The target is the MmyB-like transcription regulator ligand binding domain-containing protein from Actinomycetes.

Target sequence: MLRLLDRMADLPVLVLSAKGDVLAWNPLAAALQGDMSAWPRHRRNLIWQRFLGSSRCQVALDAGEDAARASVGTLRAAQARDPRDPDLVRLIDELRRGSTRFDELWKRRRSAAWRAAAKSVNHPALGTITLDCDVLLLPDGDQTVLMYSAEPGSSEAAALDLLRVTGLQRF

Starting minibinder sequence: MSEEEKKDLRRELEILAAIAALLLRNFLQQLARILRSDDGESPEEKIRRFRRAQRRFMRYLDSLVEVAEDLIEEFEEKLRQ

This is the structural model for those sequences.
């Protein structure tokens, strides 16, 4: 797994669990998102970070309604597949207690499928850049692959190349 | 091969297939975006954008093939043990 991700060095790529835990990432994803190995394990989850994260150092995950609804859909699907997973139960409880926005979406069953979409990403050194975000669910539905990209020749592609060349250097 | 090794190989192949599918979808969406572009671009500018997208996609395909070859070599080595 790590070998494949390292071979894709010029695109940020992440592998997520069915409930959004970050399982693997390549160096460019870490440069974009922050050093995820430094996160406490229970916070190494993109849905947790979207609703409860307070970090200016993290990539601003798309805060739009579609992404919030996709997060609910992701957790509802994970719940249907394994309703007694204690980590999933705890995650949902934390999100519901800690985020009025999440709790309202959850109670109303406001969900959406994840869609390929442009996302605005706030980076401490690069400012706001817009990236394509592509997601694919693995056949068993137990993991997803998340990939960011920009059109070659765009200023966004140049920003990704700068991150790639500098790696995790502090900006 | 042990059952755990078979499970690990299957997972790696699934992730390889997922990345290939994402790359193809991204490439086709880029081509469609360029065709729909209404910026007053000349045909030559659109062709350059197509060629950049194509070159990047082909480079990714080369990377995927290299990974697949590595996996095949690992599989062959384990079979010989």
């Amino acid at each position: 797994m790590l070998r494949l991700l390292d071979r894709m060095a010029d695109l940020p790529v992440l592998v997520l669990s069915a409930k959004g835990d970050v399982l693997a990432w390549n160096p460019l994803a870490a440069a974009l998102q922050g050093d995820m190995s430094a996160w406490p394990r229970h916070r190494r989850n993109l849905i947790w970070q979207r609703f409860l994260g307070s970090s200016r150092c993290q990539v601003a995950l798309d805060a739009g309604e579609d992404a919030a609804r996709a997060s609910v859909g992701t957790l509802r699907a994970a719940q249907a597949r394994d309703p007694r997973d204690p980590d999933l139960v705890r995650l949902i409880d934390e999100l519901r207690r800690g985020s009025t926005r999440f709790d309202e979406l959850w109670k109303r069953r406001r969900s959406a499928a994840w869609r390929a979409a442009a996302k605005s990403v706030n980076h401490p050194a690069l400012g706001t850049i817009t990236l394509d975000c592509d997601v694919l669910l693995l056949p068993d539905g137990d993991q997803t692959v998340l990939m960011y990209s920009a059109e070659p020749g765009s200023s966004e592609a140049a920003a990704l190349d700068l991150l790639r060349v500098t790696g995790l250097q502090r900006f | 091969m042990s059952e755990e090794e078979k499970k690990d190989l299957r997972r790696e192949l699934e992730i390889l297939a997922a990345i290939a599918a994402l790359l193809l979808r991204n490439f086709l969406q880029q081509l469609a975006r360029i065709l729909r572009s209404d910026d007053g671009e000349s045909p030559e500018e659109k062709i350059r954008r197509f060629r950049r997208a194509q070159r990047r996609f082909m480079r990714y395909l080369d990377s995927l093939v290299e990974v697949a070859e590595d996996l095949i070599e690992e599989f062959e080595e384990k079979l010989r043990q």

All structures and outcomes here are computed predictions, and none has been checked by experiment.

The first design, R11H+L23Q+I34Y, is expected to be a much weaker binder than the starting sequence. In the binder's first helix, Arg11 lies against the target's Leu138 and Gln143 and forms a salt bridge with Asp142. The shorter histidine keeps only a hydrogen bond to Gln143. Gln23 brings a polar group between the target's Met8 and Met147 and loses touch with Met8, while Tyr34 finds no lasting partner. Both the lost charge pair and the poorer hydrophobic fit may contribute.

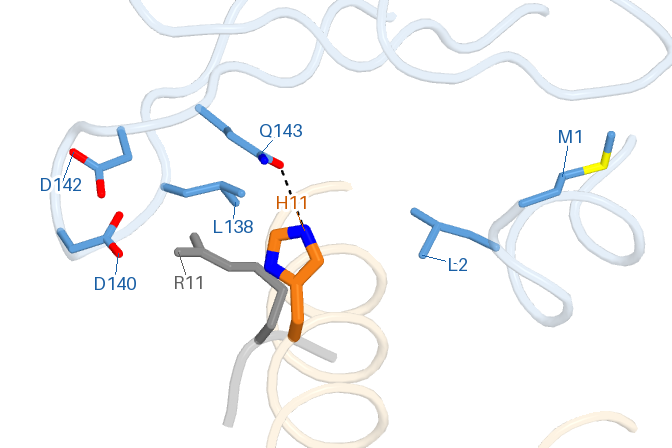
R11H near the target's Leu138, Asp142 and Gln143, with the old side chain gray, the new one orange and target residues blue. Here and below, any dashes link polar atoms that lie close in one sampled model; the discussion ignores those that don't recur across predictions.

With E66R+E74R, a much weaker binder is expected. Both glutamates lie in the binder's second helix, where Glu66 pairs with the target's Arg7 and Glu74 with its Arg3. Once their charges are reversed, the binder adopts a different pose. Arg66 reaches the target's Asp10, but Arg74 sits against Arg7, positive beside positive. This basic stretch of target helix appears to prefer acidic partners.

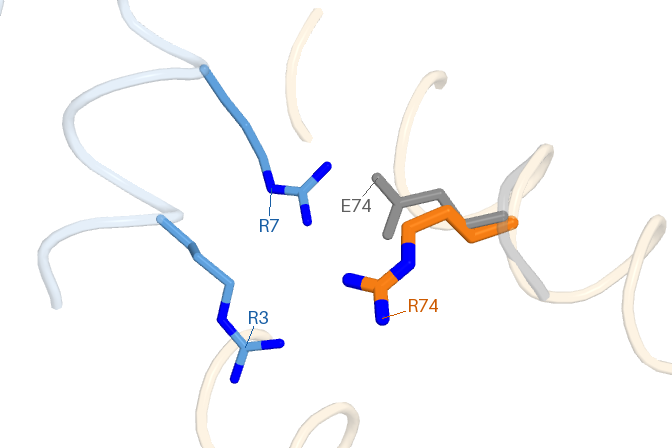
E74R with the target's Arg3 and Arg7, the old binder overlaid on the new pose.

R59I+Y60W+D70L is expected to bind more weakly than the start. It removes the salt bridges from binder Arg59 to target Asp10 and from binder Asp70 to target Arg7. In the altered pose, Trp60 spreads over the target's Met8, Leu11, Val13 and Met147 to Ser149, and Ile59 meets Ser149 and Pro152. The broader packing does not seem to repay the lost charge pairs.

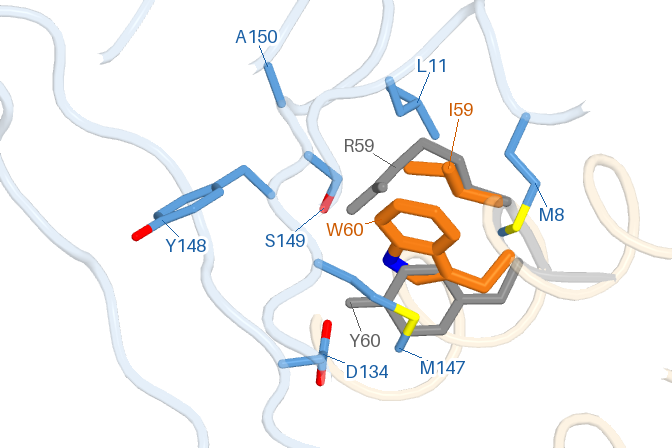
Y60W and R59I near the target's Met8, Leu11, Met147 and Ser149, the old binder overlaid on the new pose.

The prediction for I15F+R49N is also a weaker binder. Ile15 rests on the target's Met1 and Val15, whereas the bulkier phenylalanine meets Met1, Leu4, Leu5 and Val145. The pose shifts, and binder Arg10 loses its salt bridge to target Asp140. In the second helix, Asn49 cannot replace the bridge from Arg49 to the target's Glu151. Either substitution could be responsible.

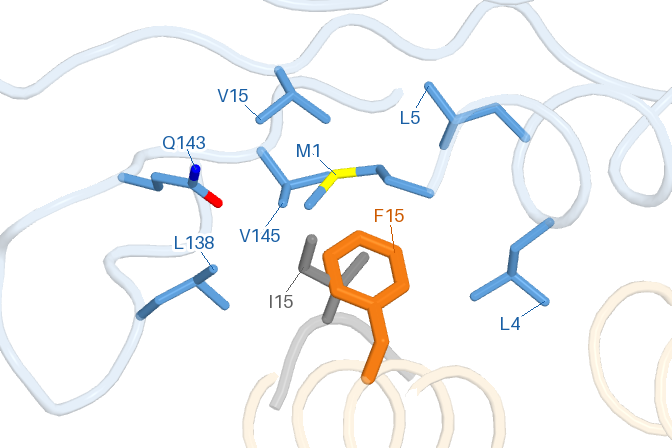
I15F among the target's Met1, Leu4, Leu5, Val15 and Val145.

R33F+R52Q is expected to be a far weaker binder. Originally, Arg33 pairs with the target's Asp132, while Arg52 lies along its Pro152 and Gly153 and hydrogen bonds to the Pro152 backbone. The new design cannot be placed reliably on the target, so its contacts are unknown, though losing these polar anchors is a plausible cause.

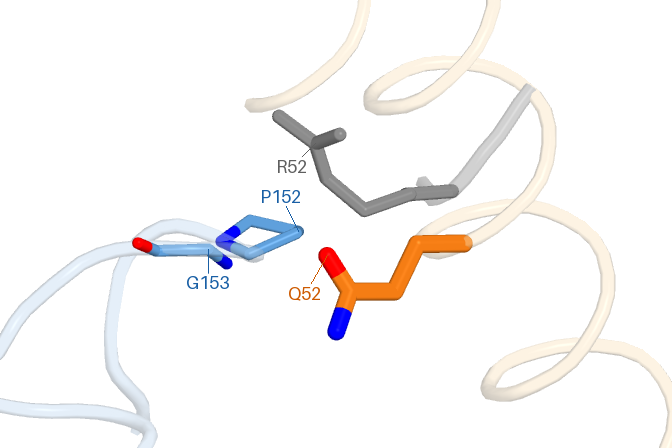
R52Q beside the target's Pro152 and Gly153.

For R49H+E74R, predicted binding falls sharply. His49 gives up the salt bridge to the target's Glu151 and only grazes Pro152 and Gly153. Arg74 now faces the target's Arg3 with a like charge, turning an attraction into a probable repulsion. The binder's Asn26 and Arg52 also lose hydrogen bonds, to target Asp134 and Pro152 respectively.

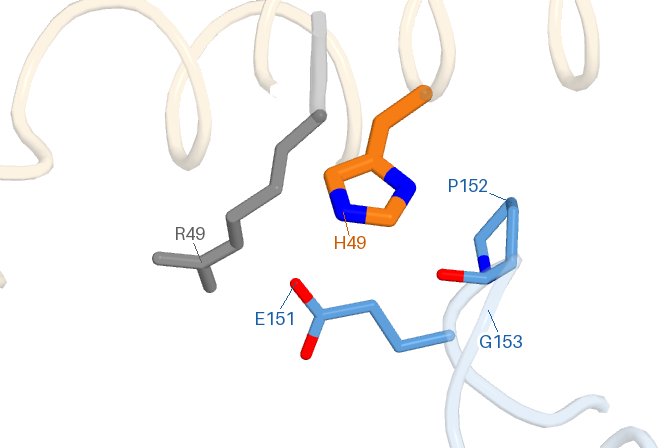
R49H near the target's Glu151, Pro152 and Gly153.

E12Y+S63N+L64A is expected to give a much weaker binder. All three original residues make only glancing contact with the start of the target chain. Tyr12 stays peripheral, Asn63 adds a hydrogen bond to the backbone of target Arg7, and Ala64 settles against Met8. These local changes do not explain the drop. It may instead reflect the polar links lost elsewhere, by the binder's Arg10, Asn26 and Arg52.

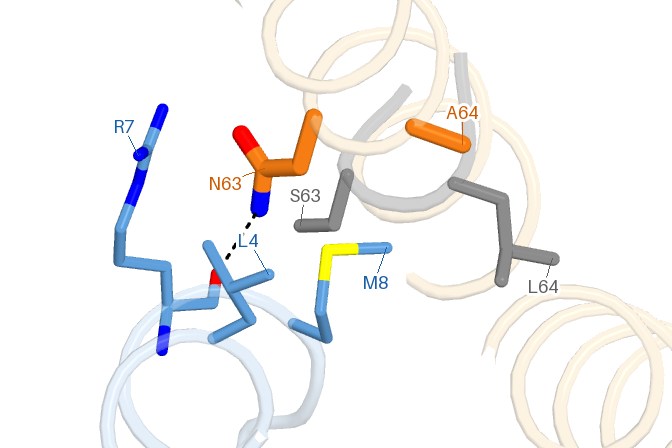
S63N and L64A beside the target's Leu4, Arg7 and Met8.

A weaker binder is expected from I34K+R52L+L64W. Lys34 gains a salt bridge to the target's Glu151, and Trp64 reaches its Met8. Leu52 still touches target Pro152, but its hydrocarbon side chain cannot donate a hydrogen bond to that backbone. Binder Asn26 also lets go of target Asp134. New contacts evidently need not add up to a better design.

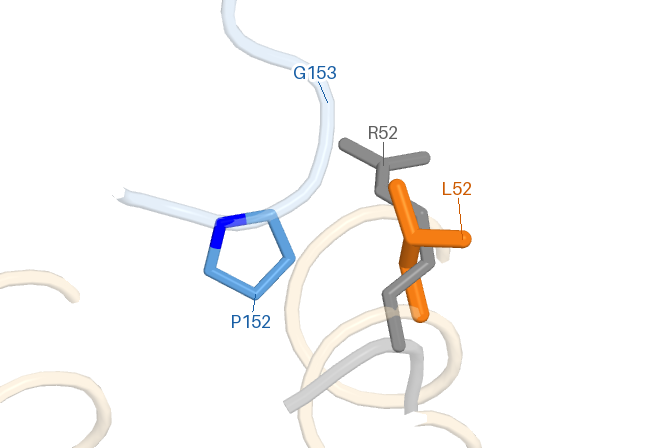
R52L next to the target's Pro152 and Gly153.

R49L+E66R+V67I is expected to be a weaker binder than the start, which remains the best design so far. Leu49 abandons the target's Glu151, and Arg66 again trades the target's Arg7 for Asp10 in a different pose. Position 67 moves from the target's Leu4 and Arg7 to Arg7 and Met8. Both designs containing E66R are repositioned, which hints that Glu66 helps align the second helix.

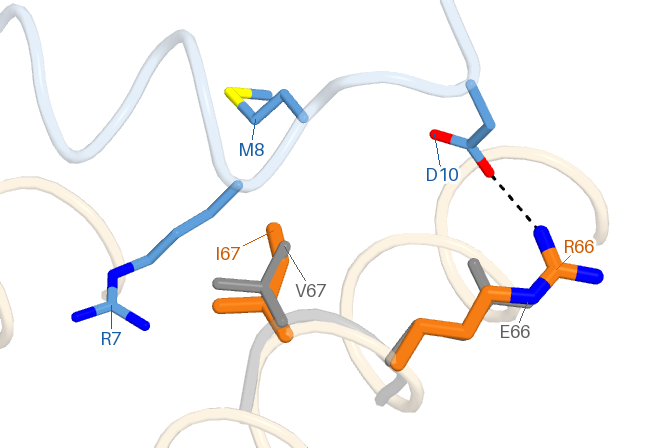
V67I and E66R with the target's Arg7, Met8 and Asp10, the old binder overlaid on the new pose.

R11N+R49T likewise lowers the expected binding strength. The arginines reach separate acidic loops of the target, at Asp142 and Glu151. Their short, neutral replacements hold no steady contact, and the binder takes up another pose. Length and positive charge probably both matter for spanning these gaps.

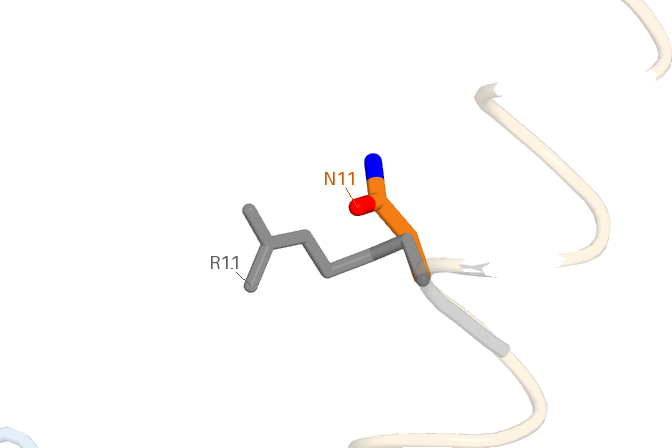
R11N, the old binder overlaid on the new pose, with no target residue near enough to draw.

I19L+A53S+S63Q is expected to be a stronger binder and becomes the best design so far. Ile19 touches the target's Leu4, whereas leucine, which branches farther from the backbone, reaches Val13 and Val145 on the target's strands. Gln63 lies against target Met8, which serine only brushes, and Ser53 remains marginal. Binder Ile15 also gains contact with target Val145, and Asn26 a hydrogen bond to Asp132. Closer hydrophobic packing is a likely reason, although the substitutions are not tested separately. All three carry forward.

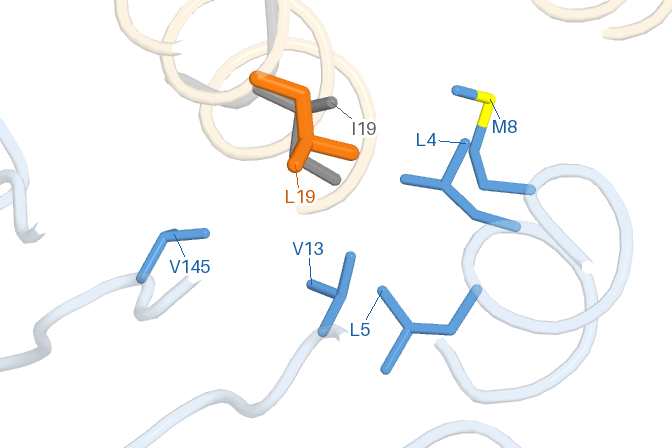
I19L among the target's Leu4, Met8, Val13 and Val145.

Added to this new base, N26R+Y60R+L64R is expected to bind about as strongly, and is not kept. Asn26 hydrogen bonds to the target's Asp132, Asp134 and Ser149, and arginine replaces these links with salt bridges to the aspartates. Arg60 and Arg64 both pair with target Asp10, but binder Arg59 loses its own bridge to that residue. The arginines may simply be competing for one partner.

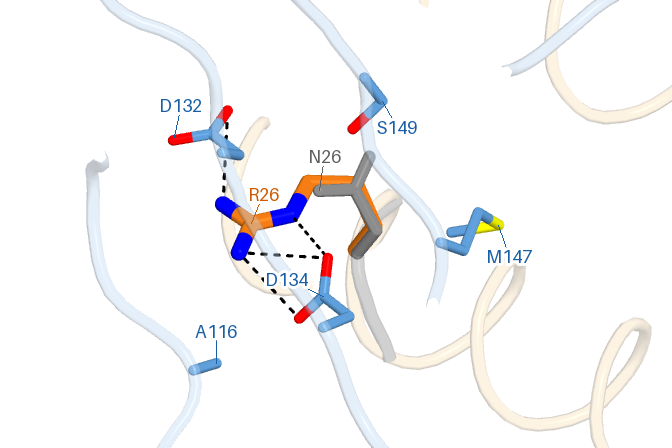
N26R facing the target's Asp132, Asp134, Met147 and Ser149.

E14L+L16Y+Q63V is expected to be a much weaker binder than the best design so far. Leu14 removes a like-charge approach to the target's Asp140 but gains no contact. Tyr16 and Val63 keep their predecessors' partners, the target's Leu4 and Met8. However, the pose shifts, and binder Arg11 loses target Leu138 and Asp142. The contacts do not show which substitution causes this.

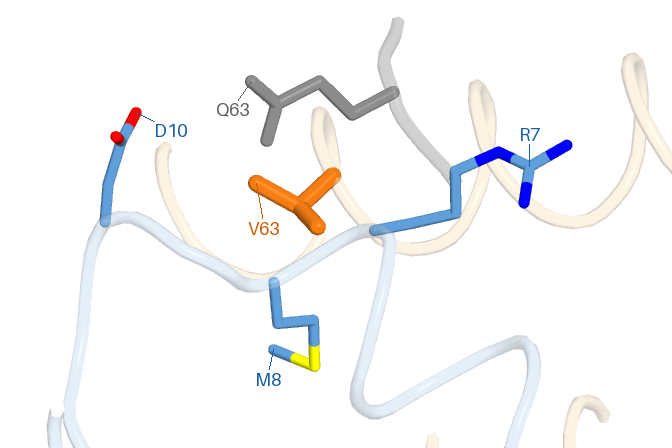
Q63V near the target's Arg7, Met8 and Asp10.

Predicted binding also drops steeply with R11L+L19S. Leu11 cannot form a salt bridge with the target's Asp142 and only skims Leu138 and Gln143. Small, polar Ser19 withdraws from the target's Val13 and scarcely reaches Val145, probably leaving the hydrophobic center underfilled. The binder's Ile15 and Leu64 lose packing as well.

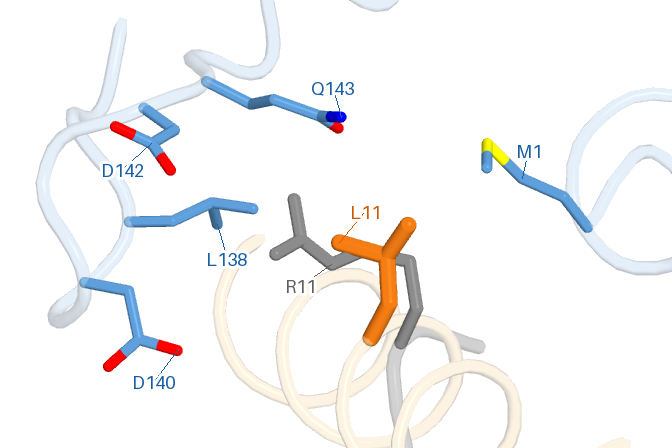
R11L beside the target's Leu138, Asp142 and Gln143.

N26A+Y60H is expected to make a stronger binder, and both substitutions join the best design so far. His60 preserves tyrosine's packing on the target's Met8, Asp10 and Leu11 and adds a hydrogen bond to Asp10. Ala26 surrenders all of asparagine's hydrogen bonds, so these appear dispensable in this setting. Meanwhile, binder Ala18 gains contact with target Leu136, and Leu23 with Leu11. Smaller side chains may let the helices seat better, and alanine favors a helix, but the credit cannot be divided.

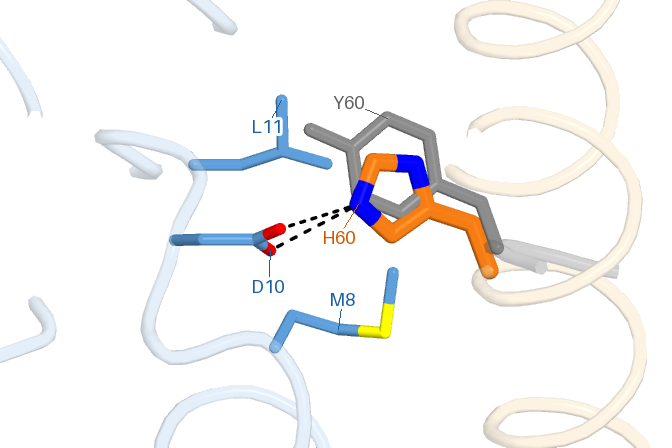
Y60H with the target's Met8, Asp10 and Leu11.

With L19E+R56L, the expectation is a far weaker binder. Leu19, which now rests on the target's Leu4 and Val13, is replaced by a charged residue that would be costly to bury. Leu56 cannot keep arginine's salt bridge to target Asp10. No reliable bound arrangement emerges, so these explanations rest on the earlier structure.

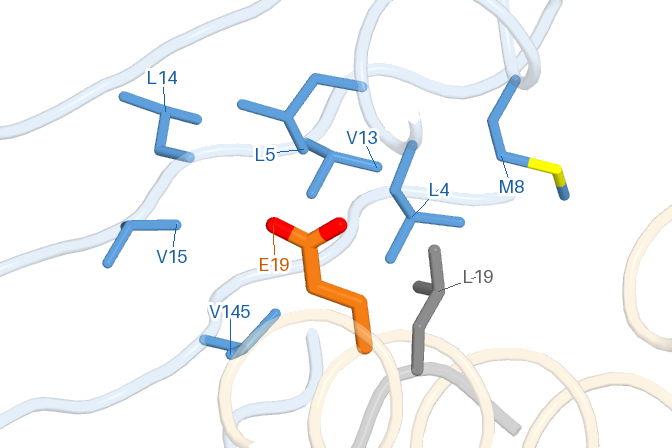
L19E among the target's Leu4, Met8, Val13 and Val145, the variant overlaid on the earlier design's pose.

The best design overall is I19L+N26A+A53S+Y60H+S63Q, which has a confidently modelled interface and is expected to be a stronger binder than the start.

Final sequence: MSEEEKKDLRRELEILAALAALLLRAFLQQLARILRSDDGESPEEKIRRFRRSQRRFMRHLDQLVEVAEDLIEEFEEKLRQ

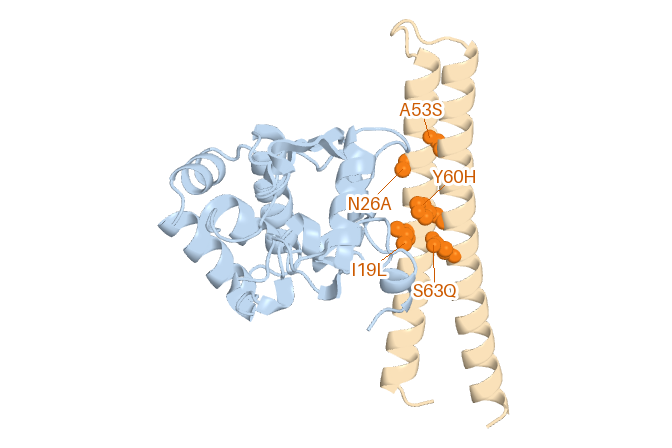
The final complex, with the target pale blue, the binder pale orange and side chains that differ from the start as orange spheres.

For this target, the predictions favor a hydrophobic center bordered by complementary charges. In the binder's first helix, Ile15, Ala18, Leu19, Leu22 and Leu23 cover the target's Leu4, Leu11, Val13, Val15, Leu136, Val145 and Met147. Aliphatic side chains suit this patch, and position 26 can be small. In the second helix, the best design uses histidine at 60 and glutamine at 63, which combine packing on the target's Met8 with hydrogen bonds to Asp10 and the Arg7 backbone.

Around the edge, the predictions favor binder arginines at 11, 33, 49, 52 and 56, facing the target's Asp142, Asp132, Glu151, Pro152 backbone and Asp10, respectively. They also favor keeping binder residues 66, 70 and 74 acidic, near the target's Arg3 and Arg7. Because substitutions always come in groups, these preferences are inferred, and those seen repeatedly, at 11, 49, 52, 66 and 74, have the most support. The changes to avoid are polar or charged residues at 19 and 23, neutral replacements for the anchoring arginines, and positive charge opposite the target's basic helix.